Antibody Fv design against the PABC domain of human polyadenylate-binding protein 3

Target, the PABC domain of human polyadenylate-binding protein 3: QETLTASRLASAPPQKQKQMLGERLFPLIQAMHPTLAGKITGMLLEIDNSELLYMLESPESLRSKVDEAVAVLQAHQA

Starting Fv, numbered sequentially along each chain: VH: QVQLVQSGAEVKKPGASVKVSCKAFGYTFTDHSIHWVRQAPGQGLEWVGWINPKNGNINYAQKFQGRVTMTRDTSISTAYMELSRLRSDDTAVYYCARHDVILDYFDIWGQGTMVTVSS VL: DIQMTQSPSSVSASVGDRVTIACRASESLGNWLNWYQQRPGKAPQLLIYAASKLQSGVPSRFSGSGSGTDFTLTINSLQPEDFATYYCQQHLIGRSTFGGGTKLEIK

Backbone model:
């Protein structure tokens, strides 16, 4: 799967950009949380696209946001 | 009381555009995404997309990409869905719904807006 | 996108009957599946979320079960107000899909 760059994302119609980001985020999140990956991806897609693109390039940034989402989910399930 | 109130019924000709409004009451408009769902007469529910009112981000179902535009005006707590190049099979009731992102359900629905496309 | 298949598409039943409606997803949802009830001429209303949790105000004769790809909505002791159309729904990865609906009609 090709790396998603800021240039490639910006060249796509705005209405397709969330789909492109979600397709790239999901496998990374699935590697962290196999059963919650779809849910977490959906939560994160509400964030601005520029921030999401940065998270695709920064594993530490992505992990931090994923951990926040998991904490929110765990608090609601408790 | 939390509610979503939609604009009134529309009759359009093929090729025209329609813009449906959805005004939020009783909660902080920017705290929840607004989804649009349509239902053709006698048919099931079909998801159109969402808008996040805080930042304006959108996500559309593939079927509607290129023809749908979702916007909002936070000063009047109102979301909009515009569908262009209308066809007869766009005849449907269009609902807006508030999304609970944590539980992933639509907890508050607008009353629906009938859009009729006929020549 | 995740495809959602409901069965049956319609069912005829009598007041007091037990009715079961199925929903199958093309990919695993875990337990992230919702059920909506839509009475004629009305907007849908949330009935069950997270596969089995009843929304506030929903009578206990409604129950949901299942996980992964196979889910069931059960109505015990059907009442006149339960004659409606029922939809399952998922919203994983920021994209929603509804099942085709099951219309519950009085026999």
């Amino acid at each position: 799967q090709e790396t998603l760059t800021a240039s490639r994302l910006a060249s796509a119609p705005p209405q397709k950009q969330k789909q492109m980001l979600g397709e790239r985020l999901f496998p990374l999140i699935q590697a962290m949380h196999p059963t919650l990956a779809g849910k977490i991806t959906g939560m994160l897609l509400e964030i601005d696209n520029s921030e999401l693109l940065y998270m695709l390039e920064s594993p530490e940034s992505l992990r931090s946001k994923v951990d926040e989402a998991v904490a929110v989910l765990q608090a609601h399930q408790a | 009381q939390v509610q979503l109130v939609q604009s009134g019924a529309e009759v359009k000709k093929p090729g025209a555009s329609v813009k449906v409004s959805c005004k939020a009451f009783g909660y902080t408009f920017t705290d929840h995404s607004i989804h649009w769902v349509r239902q053709a007469p006698g048919q099931g529910l079909e998801w159109v997309g969402w808008i996040n009112p805080k930042n304006g981000n959108i996500n559309y179902a593939q079927k509607f990409q290129g023809r749908v535009t979702m916007t909002r005006d936070t000063s009047i707590s109102t979301a909009y869905m515009e569908l262009s190049r209308l066809r007869s099979d766009d005849t449907a009731v269009y609902y807006c719904a508030r999304h609970d992102v944590i539980l992933d359900y639509f907890d508050i629905w607008g009353q629906g807006t009938m859009v009729t496309v006929s020549s | 996108d995740i495809q959602m298949t409901q069965s049956p598409s319609s069912v005829s039943a009598s007041v007091g009957d037990r009715v079961t409606i199925a929903c199958r997803a093309s990919e695993s949802l875990g337990n992230w599946l919702n059920w909506y009830q839509q009475r004629p001429g009305k907007a849908p209303q949330l009935l069950i979320y997270a596969a089995s949790k009843l929304q506030s105000g929903v009578p206990s004769r409604f129950s949901g079960s299942g996980s992964g790809t196979d889910f069931t909505l059960t109505i015990n002791s059907l009442q006149p107000e339960d004659f409606a159309t029922y939809y399952c729904q998922q919203h994983l990865i920021g994209r929603s899909t509804f099942g085709g609906g099951t219309k519950l009609e009085i026999k």

All structures and effects on binding were computed, not measured.

1. The first round combined VL N31D + I93M. Asn31 in CDR-L1 had no stable contact, while Ile93 in CDR-L3 lay against target Phe26, Gly38 and Thr41 and shared a backbone hydrogen bond with Gly38. In predicted binding, the variant far outperformed the starting design and became the running best. Met93 kept those contacts and also reached target Gly22, whereas Asp31 found no partner. The longer, unbranched methionine probably fitted this helical surface better, although neither swap was tested alone.

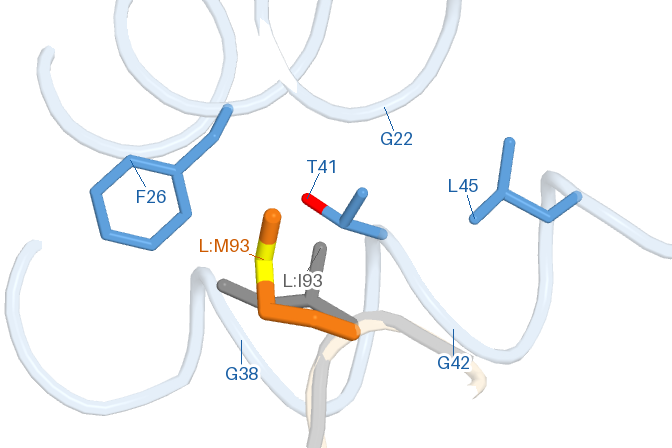
VL I93M, with the old side chain in gray, the new one in orange, and target residues including Gly22, Phe26, Gly38 and Thr41 in blue. Only one of the repeated predictions is pictured each time, with dashes for its possible hydrogen bonds; the discussion ignores those that don't recur across predictions.

2. VL G30N gave a side chain to a CDR-L1 glycine that had no lasting contact with the target. The predicted outcome was essentially no change in affinity, and the swap was not kept. Asn30 only grazed target Thr35, probably too lightly to matter, and VH Asn55 lost its hydrogen bond to target Asp48.

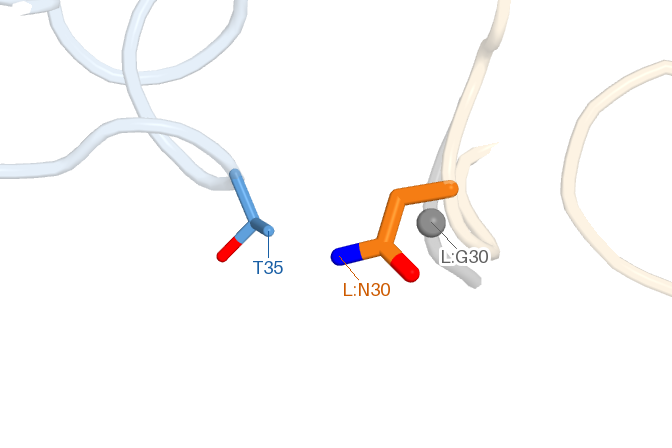
VL G30N beside target Thr35.

3. VH I102L changed a CDR-H3 residue that rested on target Val72 and His76 and hydrogen-bonded through its backbone to target Lys39. The binder was expected to bind about as tightly, so Ile102 stayed. Leucine preserved these interactions and added target Leu73, while VH Gln62 gained a hydrogen bond to target Gln19. This largely nonpolar patch seemed to accept either isomer.

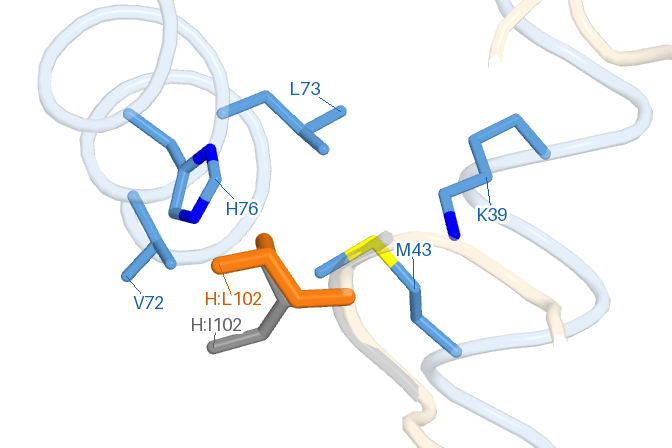
VH I102L with target Lys39, Val72, Leu73 and His76.

4. This round paired VH V101I + VL M93L. Val101 in CDR-H3 touched target Met43 and Glu46, with a backbone hydrogen bond to Lys39; Met93 covered target Gly22, Phe26, Gly38 and Thr41. The variant underperformed the running best in modelled binding and was dropped. Ile101 made the same contacts as valine, but Leu93 no longer reached Gly22. In CDR-H2, VH Asn52, Asn55 and Asn57 also lost hydrogen bonds to the target's Glu46 to Asp48 stretch. Leucine's shorter, branched shape may have fitted less well, but this round alone could not separate the swaps.

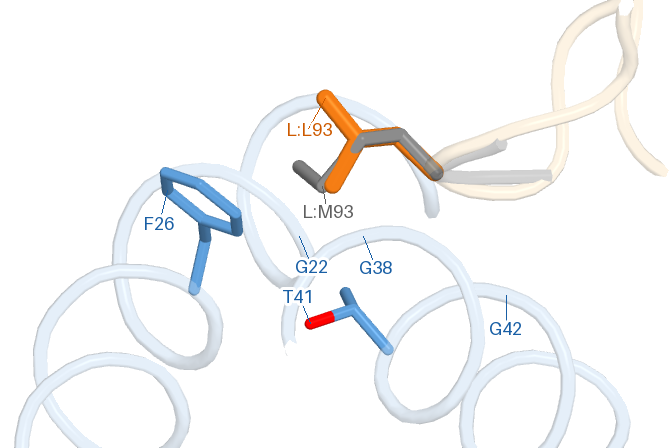
VL M93L with target Gly22, Phe26, Gly38 and Thr41.

5. VL K53W + L92E replaced Lys53 in CDR-L2, which brushed target His76 and Gln77, and Leu92 in CDR-L3, which sat against target Gly38 and Lys39. A large loss of affinity was predicted, and the pair was discarded. The complex could not be modelled reliably, leaving the new contacts unknown. Either a charge at a packing position or a bulky ring at the rim could have been responsible.

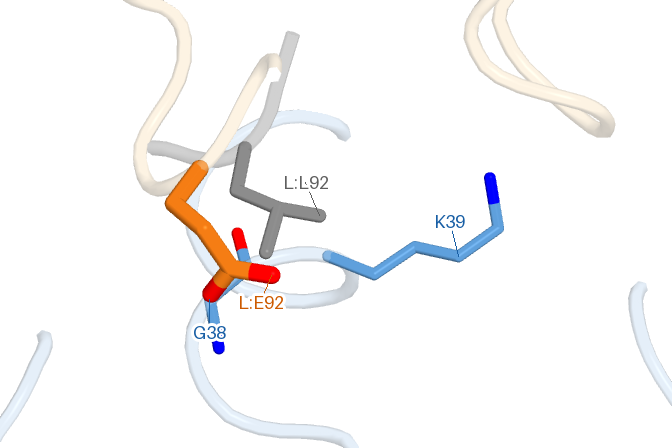
VL L92E with target Gly38 and Lys39.

6. VH N59E + I102L altered Asn59 in CDR-H2, which leaned on target Lys18, together with Ile102, the partner of target Lys39, Val72 and His76. The binder was expected to bind far less tightly, and neither swap was kept. Glu59 still touched Lys18 but formed no salt bridge, and Leu102 traded His76 for Leu73. Hydrogen bonds from CDR-H2 to target Glu46 and Ile47 were lost, although VH Gln62 and Gln65 gained bonds to target Lys16. Since I102L alone had been neutral, the glutamate was the likelier cause.

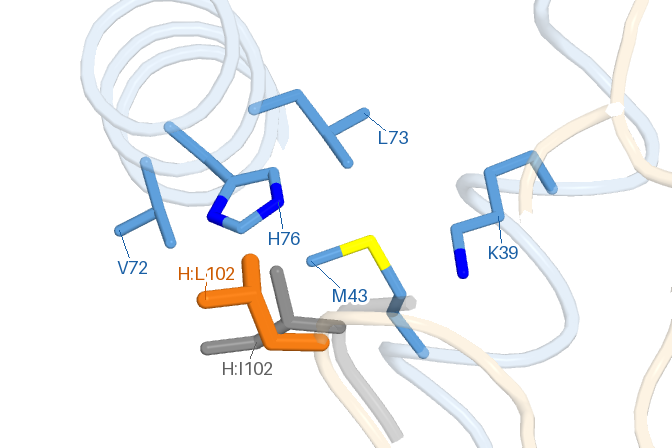
VH I102L among target Met43, Val72, Leu73 and His76.

7. VH D104L replaced the CDR-H3 aspartate that lay against target Lys39 and formed a salt bridge with it. Predicted binding fell far below that of the running best, so Asp104 was retained. Leucine still touched the lysine but could not pair with its charge. The backbone hydrogen bond from VH Val101 to Lys39 also disappeared, and new contacts by VH Gln62 and Ile102 did not compensate. The salt bridge probably both attracted the lysine and positioned it for the loop's backbone.

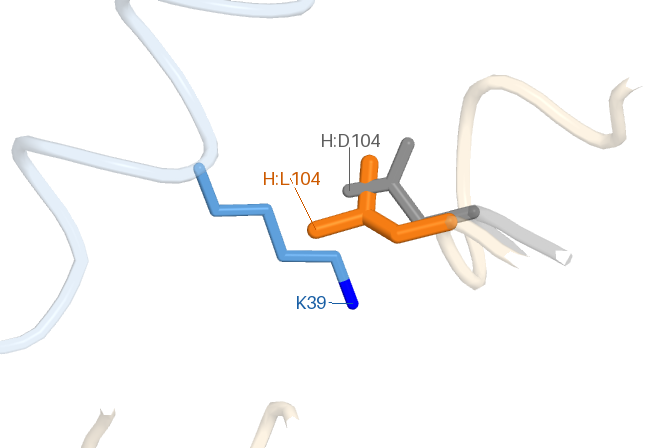
VH D104L beside target Lys39.

8. VH W50R put arginine in place of the CDR-H2 tryptophan that pressed against target Glu46. The computed outcome was a large loss of affinity, and the swap was rejected. No dependable binding arrangement emerged. Although a positive charge might seem suited to a glutamate, the broad, rigid ring probably supplied packing that a flexible arginine could not.

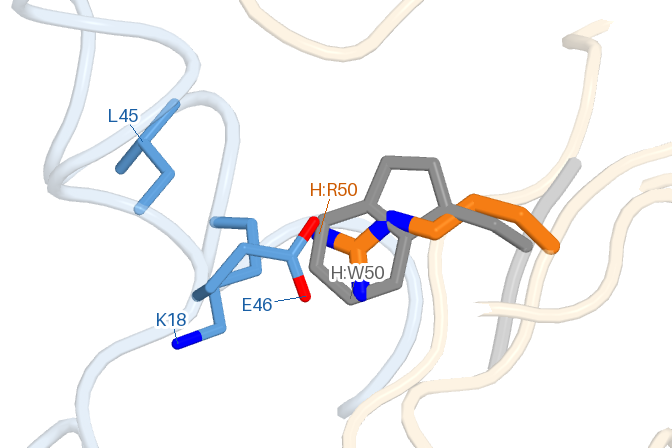
VH W50R with target Lys18, Leu45 and Glu46.

9. VH V101I was tried alone, at the valine contacting target Lys39, Met43 and Glu46. The binder was expected to bind slightly more tightly and became the running best. Ile101 had the same partners, while VH Asn52 lost its bond to the Glu46 backbone. The contacts did not explain the gain, though the extra carbon may have fitted more snugly against Met43. The result also pointed to VL M93L as the likely liability in round 4.

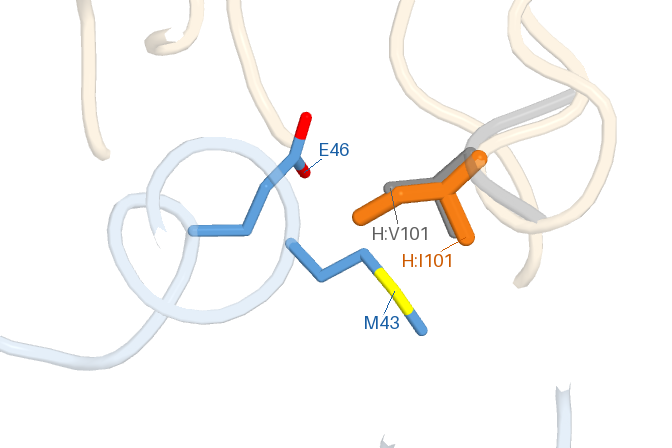
VH V101I with target Met43 and Glu46.

10. VH N59E, now on its own, changed the asparagine resting on target Lys18. The variant underperformed the running best by a wide margin in predicted binding and was set aside. Glu59 again met Lys18 without a salt bridge. Despite some new contacts nearby, VH Asn52 lost its hydrogen bond to target Glu46, VH Asn57 lost its bond to target Asp48, and VL Leu92 came away from target Lys39. An added negative charge may have unsettled a loop that already faced acidic target residues.

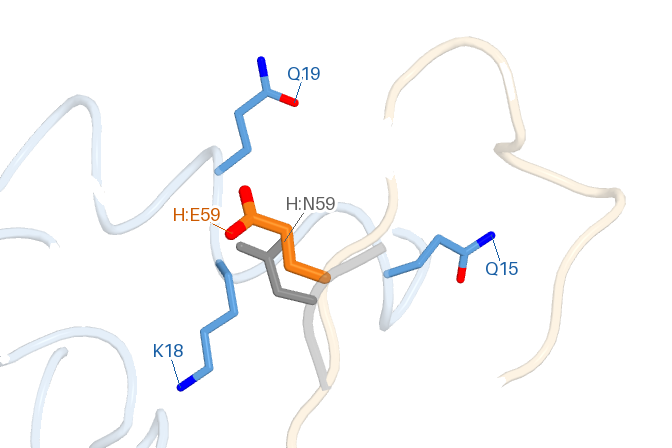
VH N59E with target Gln15, Lys18 and Gln19.

11. VH S33R + VL M93L changed Ser33 in CDR-H1, which hydrogen-bonded to target Glu46, and Met93, which spanned target Gly22, Phe26, Gly38 and Thr41. The prediction was a steep loss of affinity, and the running best stood. The binder could not be placed on the target with confidence. Arginine may have been too large for the serine's space, but M93L was already suspect, so the blame could not be assigned to one swap.

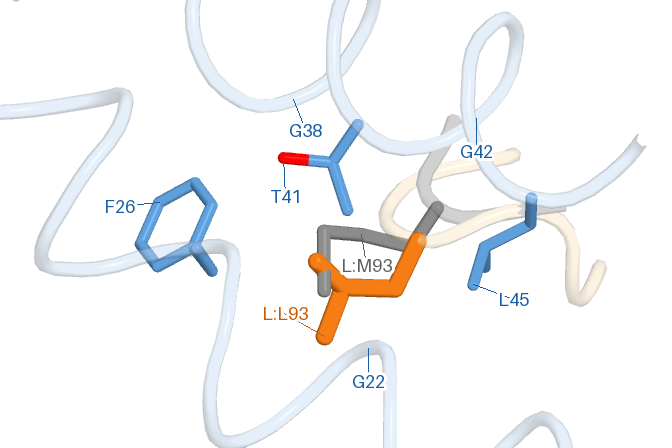
VL M93L among target Gly22, Phe26, Gly38, Thr41 and Leu45.

12. VH N57S shortened a CDR-H2 asparagine that touched target Lys18 and hydrogen-bonded to target Asp48 and the Glu46 backbone. With this swap the binder was expected to bind more tightly, and it became the running best. Ser57 only skimmed those residues and target Ile47. However, VH Asn52 shifted its hydrogen bond from the Glu46 side chain to the backbone, and VH His99 in CDR-H3 gained a bond to Glu46. The smaller residue may have let the neighboring loops settle better around that glutamate.

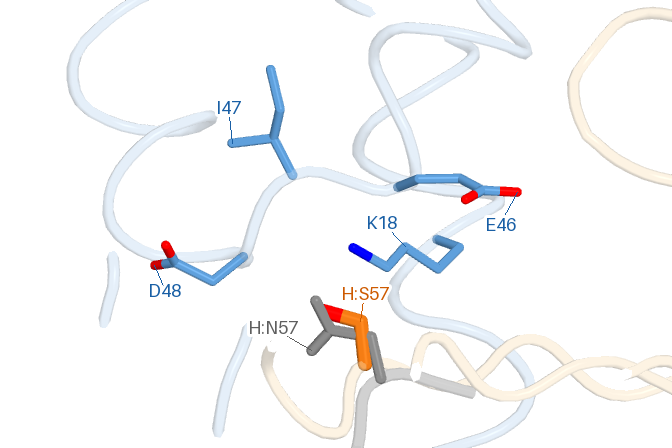
VH N57S with target Lys18, Glu46, Ile47 and Asp48.

13. VH N55L + S57M placed hydrophobic residues in CDR-H2, where Asn55 bonded to the backbone of target Glu46 and Ser57 lightly touched the target around Lys18 and Asp48. Modelled binding was far poorer than that of the running best, and the pair was dropped. There was no trustworthy structure from which to read contacts. Losing the asparagine's hydrogen bond, crowding a polar surface with methionine, or both could have been the cause.

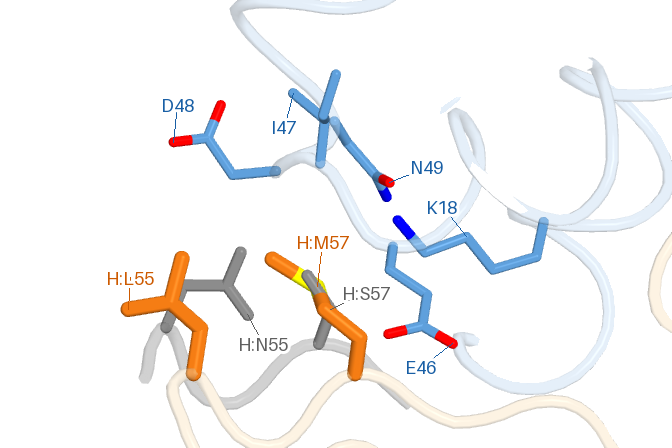
VH N55L + S57M with target Lys18, Glu46, Ile47, Asp48 and Asn49.

14. VH N52R replaced another CDR-H2 asparagine bonded to the backbone of target Glu46. Predicted affinity was about unchanged, and Asn52 stayed. Arg52 preserved the backbone bond and lay along Glu46 without forming a salt bridge, while VH His99 lost its bond to that residue. The position apparently had room for a longer hydrogen-bond donor but drew no net benefit from it.

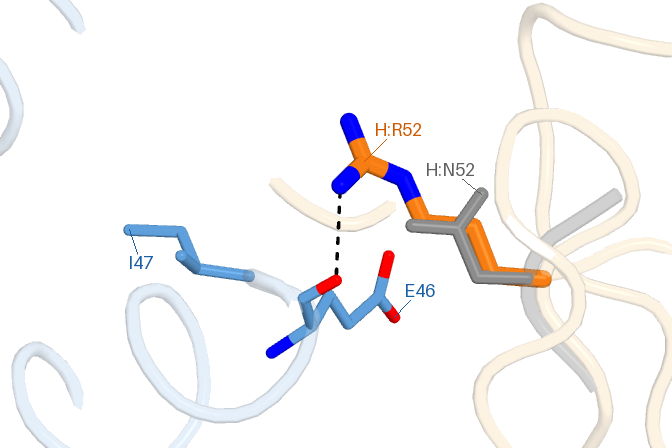
VH N52R with target Glu46 and Ile47.

15. VL M93R introduced a charge where methionine contacted target Gly22, Phe26, Gly38 and Thr41. The binder was expected to bind about as tightly, and the swap was not carried forward. Arg93 lost Gly22 but kept the rest, including the backbone bond to Gly38. Elsewhere, VL Trp32 reached target Ala78 and VL Lys53 bonded to the backbone of target Gln77, while the bond from VH His99 to target Glu46 was lost. Arginine's long, unbranched stem probably stood in for methionine, suggesting that shape mattered more than the Gly22 contact itself.

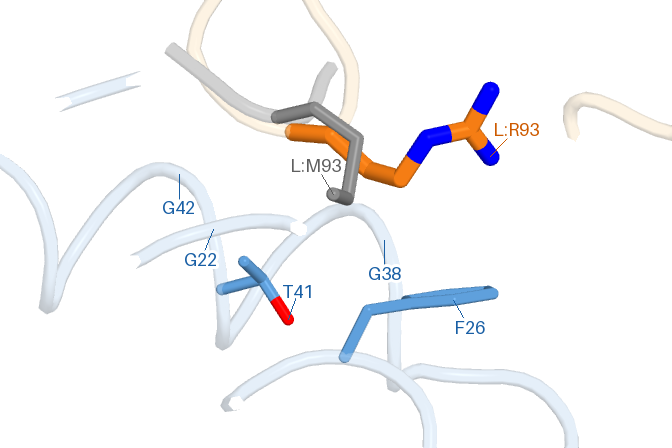
VL M93R with target Gly22, Phe26, Gly38 and Thr41.

16. VH I101K changed the isoleucine that sat on target Met43 and Glu46 and bonded through its backbone to Lys39. The variant's predicted binding paralleled that of the running best, which was retained. Lys101 made only glancing contact with target Lys39 and Met43, and VH His99 again lost its bond to Glu46. The contacts did not explain why this cost so little.

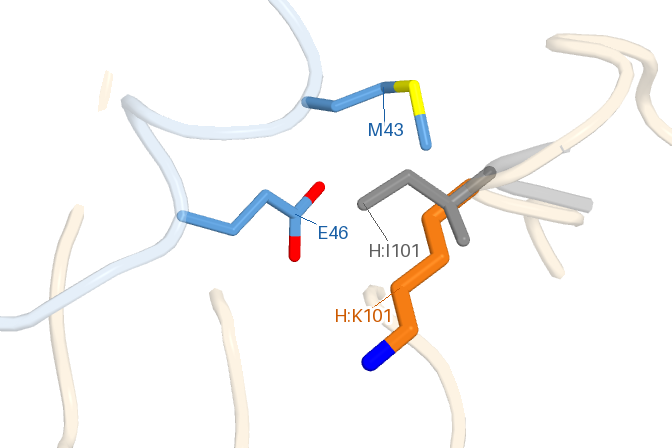
VH I101K with target Met43 and Glu46.

17. VH S57D put an acid in place of the serine that grazed target Lys18, Glu46, Ile47 and Asp48. A loss of affinity was predicted, so Ser57 stayed. Asp57 formed a salt bridge with Lys18 but also sat close to the like charge of Asp48. VH Asn55 switched its hydrogen bond from the Glu46 backbone to Asp48, and VH His99 let go of Glu46. Repulsion and this rearrangement probably outweighed the new ion pair.

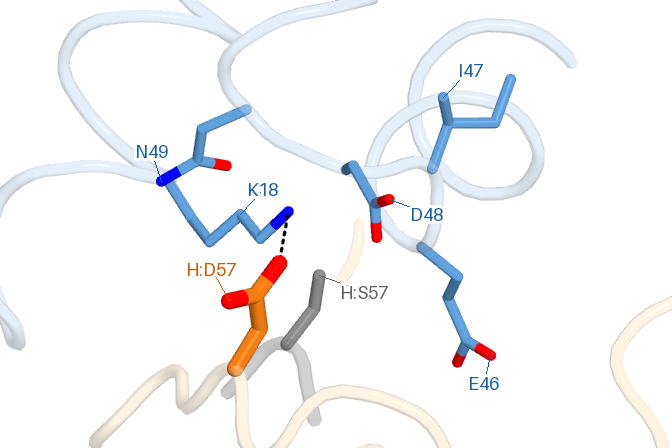
VH S57D with target Lys18, Glu46, Ile47 and Asp48.

18. VL M93T substituted threonine for the methionine lying across target Gly22, Phe26, Gly38 and Thr41. The binder was expected to bind far less tightly, and the swap was discarded. Thr93 kept only the contact and backbone bond with Gly38. It was probably too short to cover Phe26 and Thr41, which isoleucine, methionine, leucine and arginine had all reached.

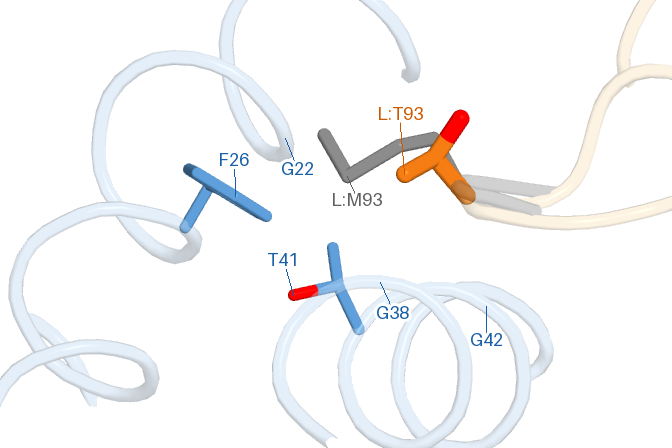
VL M93T with target Gly22, Phe26, Gly38 and Thr41.

The best design overall came from round 12 and carried VH N57S + V101I and VL N31D + I93M. It was predicted to bind far better than the starting design, with a confidently modelled interface.

Final Fv: VH: QVQLVQSGAEVKKPGASVKVSCKAFGYTFTDHSIHWVRQAPGQGLEWVGWINPKNGSINYAQKFQGRVTMTRDTSISTAYMELSRLRSDDTAVYYCARHDIILDYFDIWGQGTMVTVSS VL: DIQMTQSPSSVSASVGDRVTIACRASESLGDWLNWYQQRPGKAPQLLIYAASKLQSGVPSRFSGSGSGTDFTLTINSLQPEDFATYYCQQHLMGRSTFGGGTKLEIK

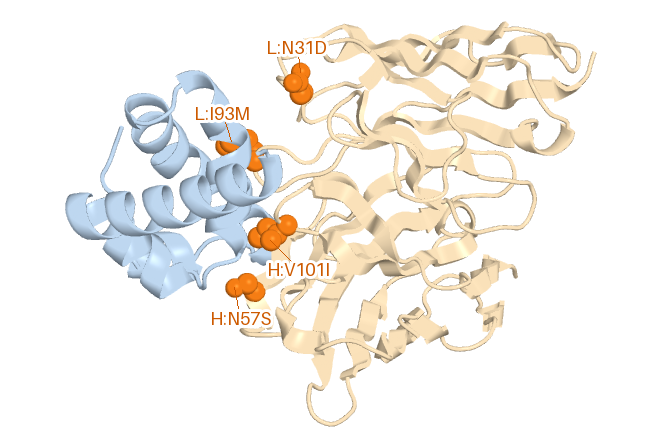
The whole final complex, with the target in pale blue, the binder in pale orange and the side chains that differ from the start as orange spheres.

The predictions favored a binder built around target Lys39, target Glu46 and the target patch formed by Phe26, Gly38 and Thr41. Lys39 called for an acidic partner, VH Asp104, supported by backbone hydrogen bonds from VH Ile101 and Ile102 and flanked by VL Trp32 and Leu92. The Phe26 patch was best served by a long, unbranched side chain at VL 93, either methionine or arginine. Isoleucine or leucine at VH 102 suited the surface around target Val72. VH 101 was tolerant, with isoleucine slightly ahead of valine and lysine about level with isoleucine.

Around target Glu46, the favored arrangement kept the aromatic VH Trp50, the compact hydrogen-bonding VH Ser33 and Asn55, a donor such as asparagine or arginine at VH 52, and a small, neutral serine at VH 57.

The predictions argued against acids at VH 57 or 59, arginine at VH 50, leucine at VH 104, and threonine or probably leucine at VL 93. VH S33R, VH N55L + S57M and VL K53W + L92E also warranted caution, though these swaps were seen only in combination. A nearby opposite charge on the target was not enough to make a new charged side chain improve predicted binding.